# Nanobody substitutions against a Longimicrobium DUF3221 protein

The target is a DUF3221 domain-containing protein from Longimicrobium sp.

Target sequence: MNRMWILLAAALAAGCGMPSAATLPDEAPSIEGTIQQSSAILAGRRILVEATTPVAGREPAAYITVLPGADVLAGSGETVVRASADELVAGARVRVWFTGPVAESLPVQATAGPVLILR

Starting nanobody, numbered sequentially along the chain: QVQLVESGGGLVQAGGSLRLSCAASGLTGEIVLEGWFRQAPGKEREFVAAISSNGTASYADSVKGRFTISRDNSKNTQYLQMNSLKPEDTAVYYCAADEVESGSIDDFKFYWGQGTQVTVSS

Backbone model:
Amino acid sequence: MNRMWILLAAALAAGCGMPSAATLPDEAPSIEGTIQQSSAILAGRRILVEATTPVAGREPAAYITVLPGADVLAGSGETVVRASADELVAGARVRVWFTGPVAESLPVQATAGPVLILR
Amino acid sequence: QVQLVESGGGLVQAGGSLRLSCAASGLTGEIVLEGWFRQAPGKEREFVAAISSNGTASYADSVKGRFTISRDNSKNTQYLQMNSLKPEDTAVYYCAADEVESGSIDDFKFYWGQGTQVTVSS
């Protein structure tokens, strides 16, 4: 516990080993669902996510490239911590926000921004 | 028949710059990822930079802000611009590509170049 952190809205960078609080985008995820396949690639992973509840106008499934340095987080959506891309395995439930252009195929092909692993 | 050919390596003073190129030929599938790895003597090969098919780039922490990966689709060539070089950047640099075969979703093939030496002297 460190009361100086309250003052840091204004001031101090006292060294502390606590992880930074992670934050997620305010907008809805591009896809929420279960990882069906996960493969290591040259750098990072490629995952196939199928949406839990497909909704008209949303992608029912996506092939997603998760590059090194993507924000991989885990938690319940209220409190999240950093996690390893190694946890992106078949059966994991995730929310993924895409970054950059999405290739229009069936399923679509995208690159991940943040990824939240639902625990 | 897939070939990745690196060029642009060499000897440079600390603080200098080099631009590496990697020209690809013979690819018949869809490119998922292209990138650069490096290996210094006595060390494991390590990730340097990657660019996904949609142009999103990723970098190792040790090179962020100094290195930039880019791609020229018209030439089937990727580039690694290396600025503010340090002696610890000395390594053999390998370009690499990851492709998925046409009609498949998980049949990945990985290709490596032969490597190009980068030496950064004090």

Every structure and binding effect here is a computer prediction, not a measurement.

## E30D/S52R

The binder's E30 (CDR1) hydrogen-bonds to target Q109, while its S52 (CDR2) lies against target L67 and hydrogen-bonds to T111. What does E30D/S52R do?

Predicted affinity falls sharply, and the mutant has no reliable pose. Arginine may be too large for the serine's site, though the shortened acid could also contribute.

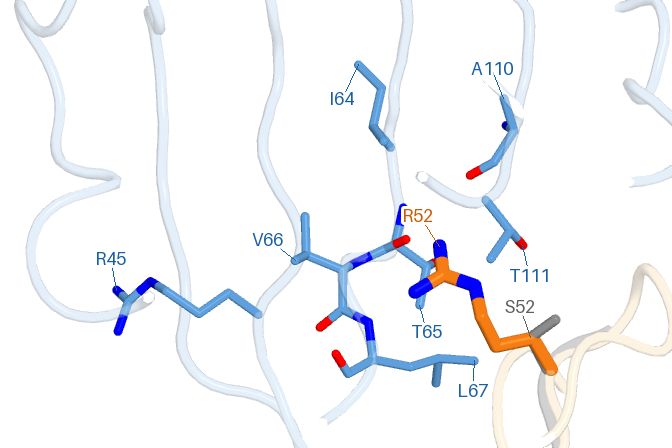
S52R, overlaid on the earlier pose, with the old side chain gray, the new one orange and target residues, including L67 and T111, blue. These views use one predicted model apiece and draw its polar contacts as dashes; a bond that most other predictions lack is treated as absent in the text.

## A57Y/D98W

Binder A57 (CDR2) grazes target L67. In CDR3, D98 rests on target I41 and L42 and hydrogen-bonds to the L42 backbone. How does A57Y/D98W fare?

It comes out far behind in the prediction, with no dependable placement. Tryptophan cannot reproduce aspartate's hydrogen bonding, and either new ring might crowd the interface.

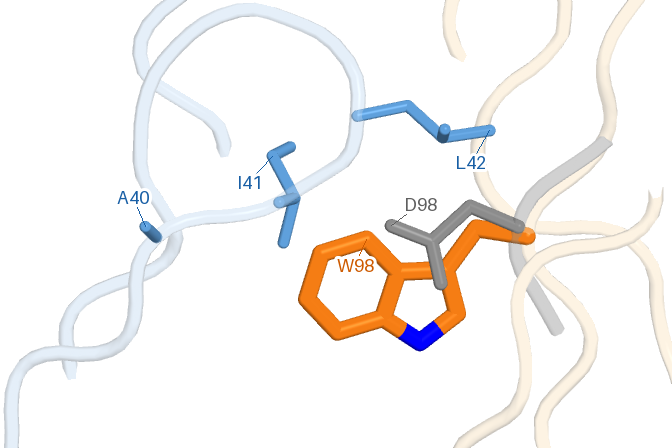
D98W, overlaid on the earlier pose, beside target A40, I41 and L42.

## N54S/F108T

The binder's N54 (CDR2) touches target P101 and hydrogen-bonds to T111 and the backbones of T99 and P101. Its F108 (CDR3) contacts target S39, I41 and R46. What follows from N54S/F108T?

The mutant is greatly inferior by the score. Binder S54 keeps the P101 contact and T111 bond but loses both backbone bonds, and T108 makes no lasting contact. Either loss could be responsible.

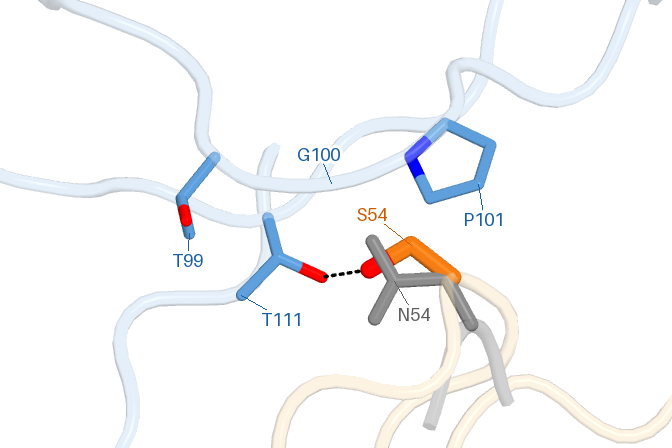
N54S with target T99, G100, P101 and T111.

## N54R/D98V/F110W

Binder N54 bonds to the target's T99–P101 loop, while CDR3 residues D98 and F110 lie on target I41 and L42. Where does N54R/D98V/F110W lead?

Predicted affinity drops steeply, and the pose is uncertain. Replacing two hydrogen-bonding side chains at once is a plausible cause.

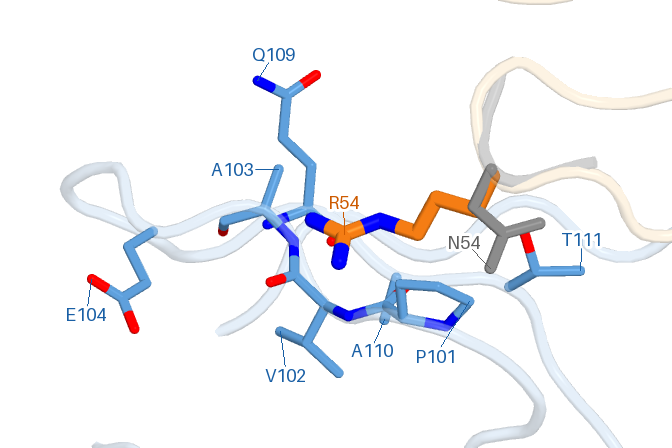
N54R, overlaid on the earlier pose, near target P101, Q109 and T111.

## D98F/I105W/F108M

In the binder's CDR3, D98 bonds to target L42, I105 touches target Y63, and F108 covers target S39, I41 and R46. How does D98F/I105W/F108M compare?

It finishes far behind in the prediction, without a trustworthy pose. The lost aspartate and the added bulk are both suspects.

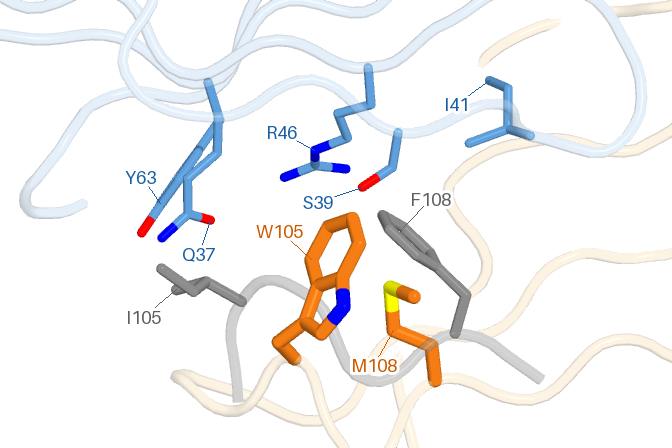
I105W and F108M, overlaid on the earlier pose, near target S39, I41, R46 and Y63.

## T56Y/I105A/F110Q

Binder T56 (CDR2) contacts target L67 and T111, I105 meets target Y63, and F110 meets target I41 and L42. What does T56Y/I105A/F110Q bring?

Predicted affinity falls. Binder A105 gains a backbone bond to target S39, but Q110 loses target I41 and Y56 trades target L67 for T99. Binder N54 sheds most of its contacts, perhaps displaced by the nearby tyrosine.

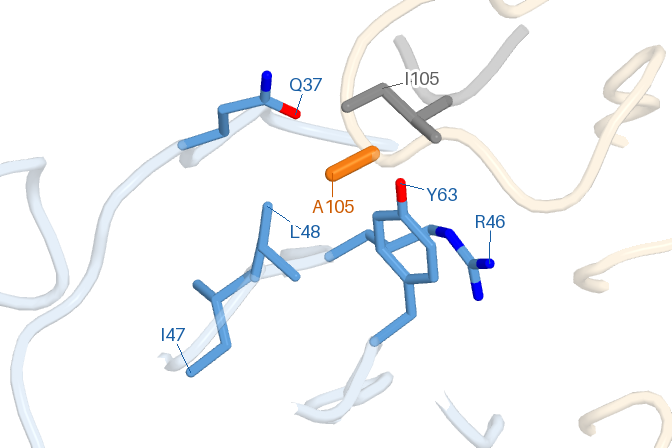
I105A near target Q37, R46 and Y63, with the old binder overlaid on the new pose.

## F108V/F110Y

Both binder phenylalanines touch target I41, with F108 also reaching S39 and R46, and F110 reaching L42. What is the effect of F108V/F110Y?

The mutant is superior by the score and replaces the starting design as the incumbent. Binder V108 retains only target I41, while Y110 keeps both contacts and hydrogen-bonds to the target's A40 backbone. Binder I105 gains a backbone bond to target S39. The new hydroxyl may help, as may the room left by valine.

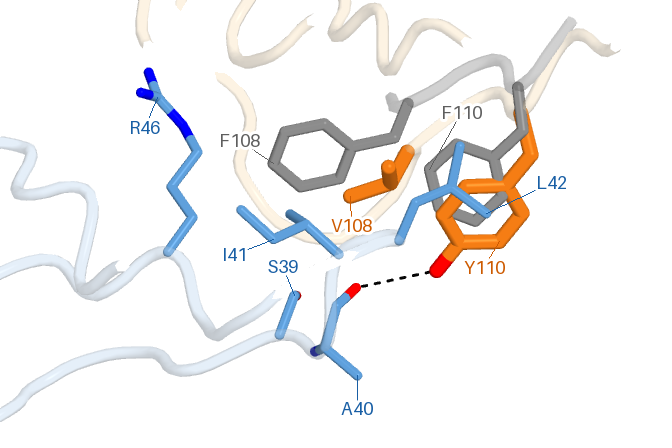
F110Y and F108V with target S39, A40, I41, L42 and R46.

## D98I

Binder D98 sits against two hydrophobic target residues, I41 and L42, and bonds to the latter's backbone. What happens with D98I?

Predicted affinity falls a long way, and no convincing pose remains. Isoleucine matches the greasy neighbours but cannot accept a hydrogen bond, which suggests that the bond matters more.

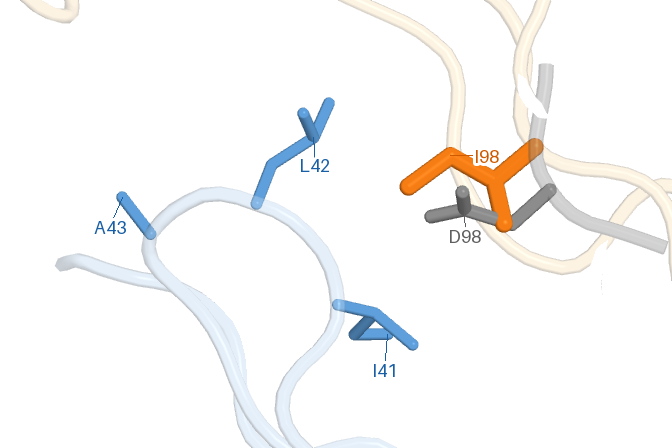
D98I beside target I41, L42 and A43.

## T56D

The binder's T56 nestles against target L67 and T111. How does T56D perform?

It is far inferior to the incumbent by the score. Binder D56 keeps target T111 but loses L67, and N54 stops leaning on target P101. A charged group probably suits the leucine less well than threonine's methyl does.

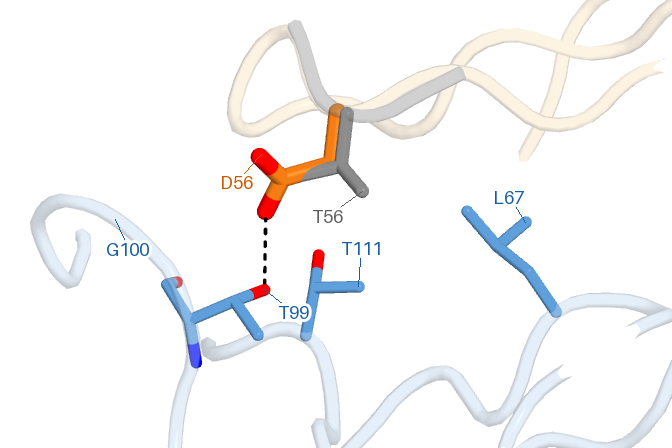
T56D with target L67, T99, G100 and T111.

## I105G

In the incumbent, binder I105 contacts target Q37, R46, I47 and Y63, and its backbone bonds to target S39. What does I105G change?

Predicted affinity rises, and this mutant becomes the incumbent. Binder G105 only brushes target Q37, R46 and Y63, so contacts do not explain the gain. Glycine may let CDR3 settle with less strain.

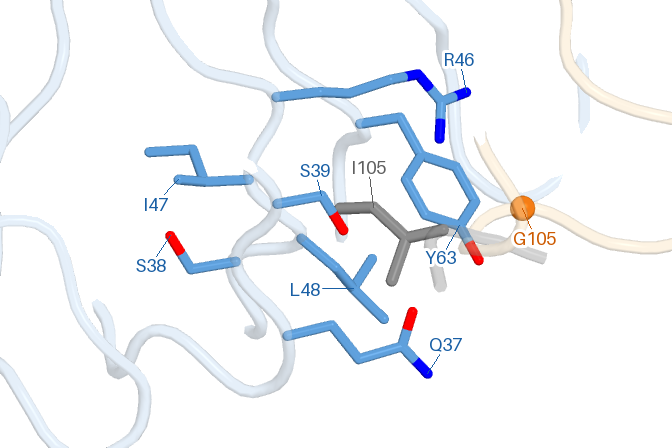
I105G near target Q37, S39, R46, I47 and Y63.

## S52M/S58P/Y110L

Binder S52 and S58 (CDR2) both touch target L67, bonding respectively to T111 and the P68 backbone. Binder Y110 lies on target I41 and L42 and bonds to A40. How does S52M/S58P/Y110L fare?

The prediction puts it far behind, with no credible pose. All three hydroxyls disappear, and proline may also distort the binder's backbone.

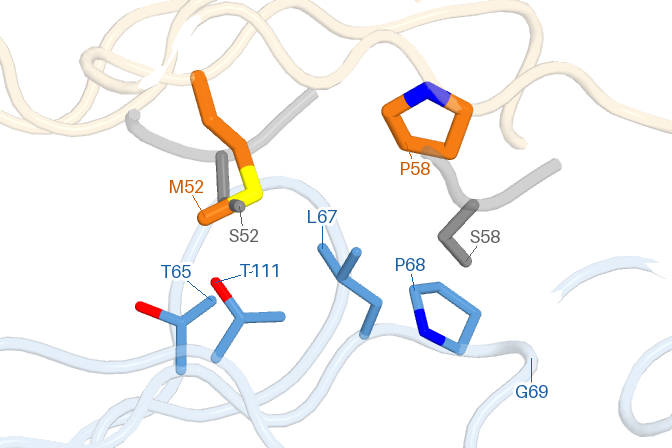
S52M and S58P near target L67, P68, G69 and T111.

## E30R/N54G/G105T

Binder E30 bonds to target Q109, N54 bonds to target T99, P101 and T111, and G105 skims target Y63 and its neighbours. What comes of E30R/N54G/G105T?

Predicted affinity falls heavily. Binder R30 touches target Q109 without bonding, T105 rests on target Y63, and G54 hardly reaches target P101. Losing the asparagine's bonds is a likely contributor.

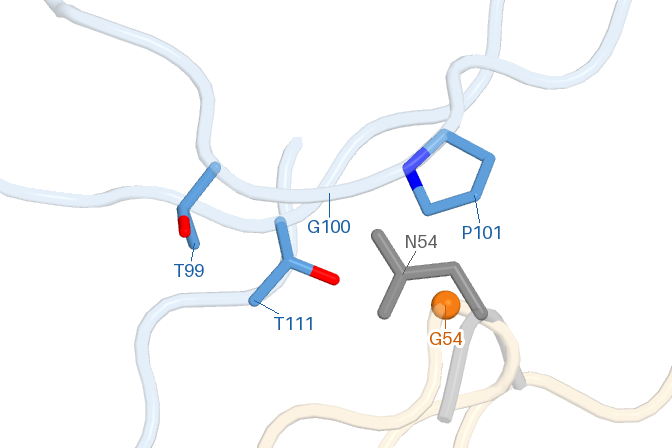
N54G with target T99, G100, P101 and T111.

## N54T/T56L

Binder N54 bonds to the target's T99 and P101 backbones and to T111, while T56 touches target L67 and T111. How does N54T/T56L compare?

By the score, it is much inferior. Binder T54 keeps the T111 bond but neither backbone bond, and L56 leaves target L67 for G100 and P101. Binder L33 and S52 also lose target L67, suggesting a wider shift.

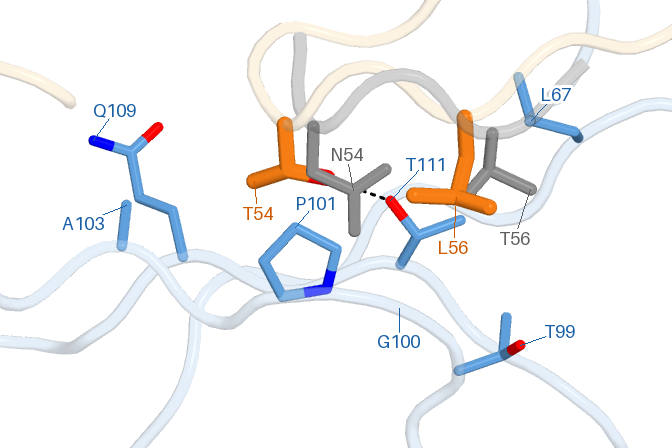
N54T and T56L near target L67, T99, P101 and T111.

## S53R/D106V/Y110K

Binder S53 (CDR2) has no stable contact, D106 (CDR3) grazes target Q37, and Y110 engages target A40, I41 and L42. What does S53R/D106V/Y110K do?

It comes out ahead in the prediction and takes over as incumbent. Binder V106 contacts target Q37, S38, S39, R46, I47, L48 and Y63, and its backbone bonds to Q37. Binder R53 just reaches target A103 and Q109, while K110 keeps target I41 and L42 without the A40 bond. Several CDR1 contacts vanish, including binder E30's bond. Burying valine in place of a charge may drive the gain, but this substitution is not tested alone.

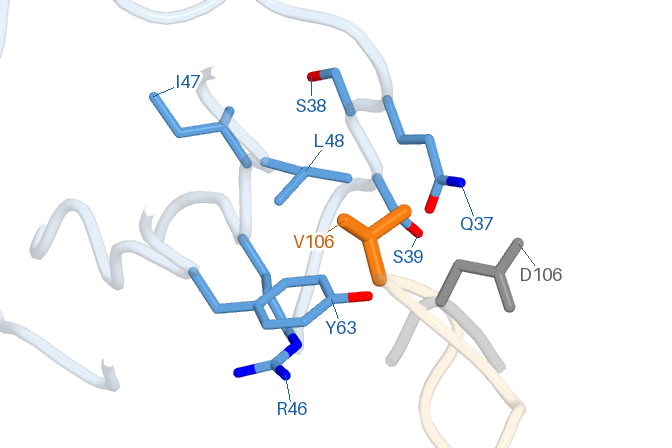
D106V among target Q37, S39, R46, I47, L48 and Y63.

## S52W/Y111I

Binder S52 touches target L67 and bonds to T111, whereas binder Y111 (CDR3) only skims target L42. What follows from S52W/Y111I?

Predicted affinity falls sharply. Binder W52 lies on target T65 and L67 without the T111 bond, and I111 has no persistent contact. Binder N54 loses both backbone bonds, possibly because tryptophan pushes CDR2 away.

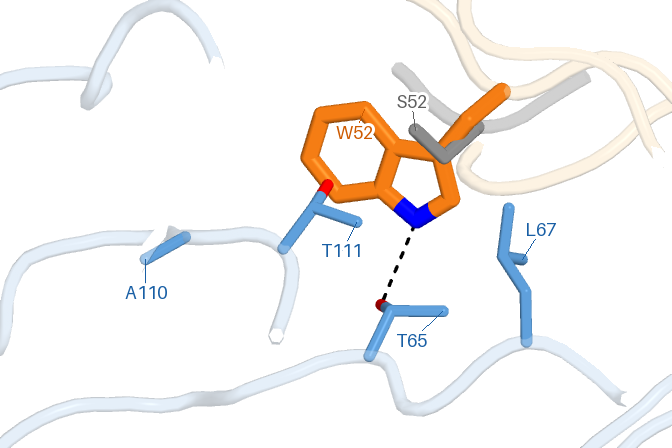
S52W with target T65, L67, A110 and T111.

## D98F

Binder D98 still touches target I41 and L42 and bonds to the L42 backbone. What does D98F do alone?

The mutant trails far behind in the prediction and has no reliable pose. Like the other hydrophobic replacements here, phenylalanine probably fails for want of a hydrogen-bond acceptor.

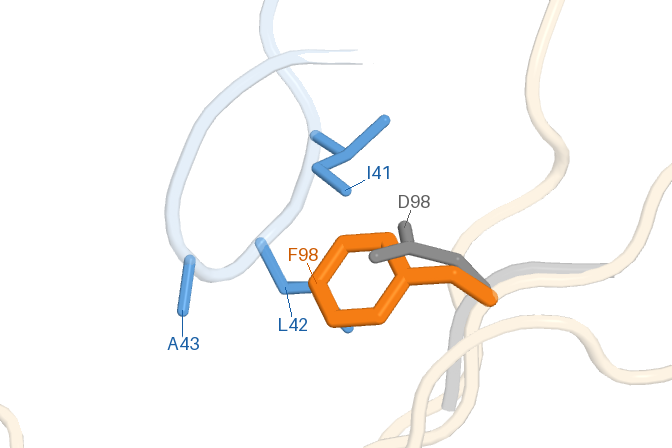
D98F, overlaid on the earlier pose, beside target I41, L42 and A43.

## The resulting design

The best design carries S53R/I105G/D106V/F108V/F110K. It is far superior to the start by the score, and its interface is modelled with confidence.

Final sequence: QVQLVESGGGLVQAGGSLRLSCAASGLTGEIVLEGWFRQAPGKEREFVAAISRNGTASYADSVKGRFTISRDNSKNTQYLQMNSLKPEDTAVYYCAADEVESGSGVDVKKYWGQGTQVTVSS

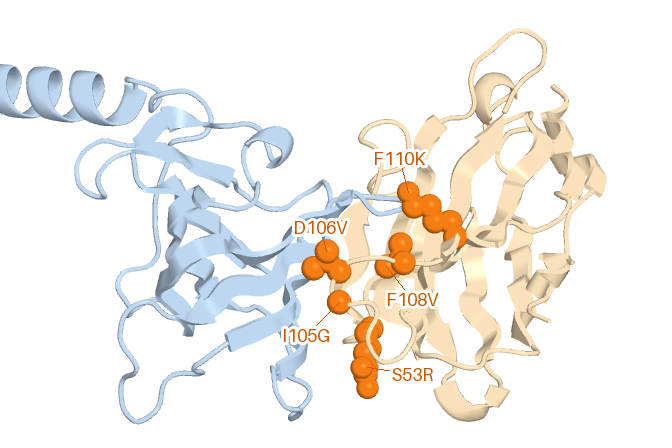
The final complex, with the target pale blue, the binder pale orange and side chains that differ from the start as orange spheres.

## What the predictions favor

At target I41 and L42, the predictions favor a largely hydrophobic surround from binder L33, F37, A96, V108 and W112, with D98 bonding to the L42 backbone. Binder position 110 accommodates phenylalanine, tyrosine or lysine, each touching both target residues.

Around target L67, T99, P101 and T111, they favor compact polar side chains in CDR2: S52, N54, T56 and S58. Every mutant altering these is predicted to bind less well, although only T56D is tested alone.

Near target Q37, R46, L48 and Y63, they favor glycine at binder position 105 and, less certainly, valine at 106. In the final model, both also hydrogen-bond through their backbones.

The predictions argue against hydrophobic replacements for binder D98, bulk at 52, aspartate at 56, and anything that breaks N54's bonds to the target backbone.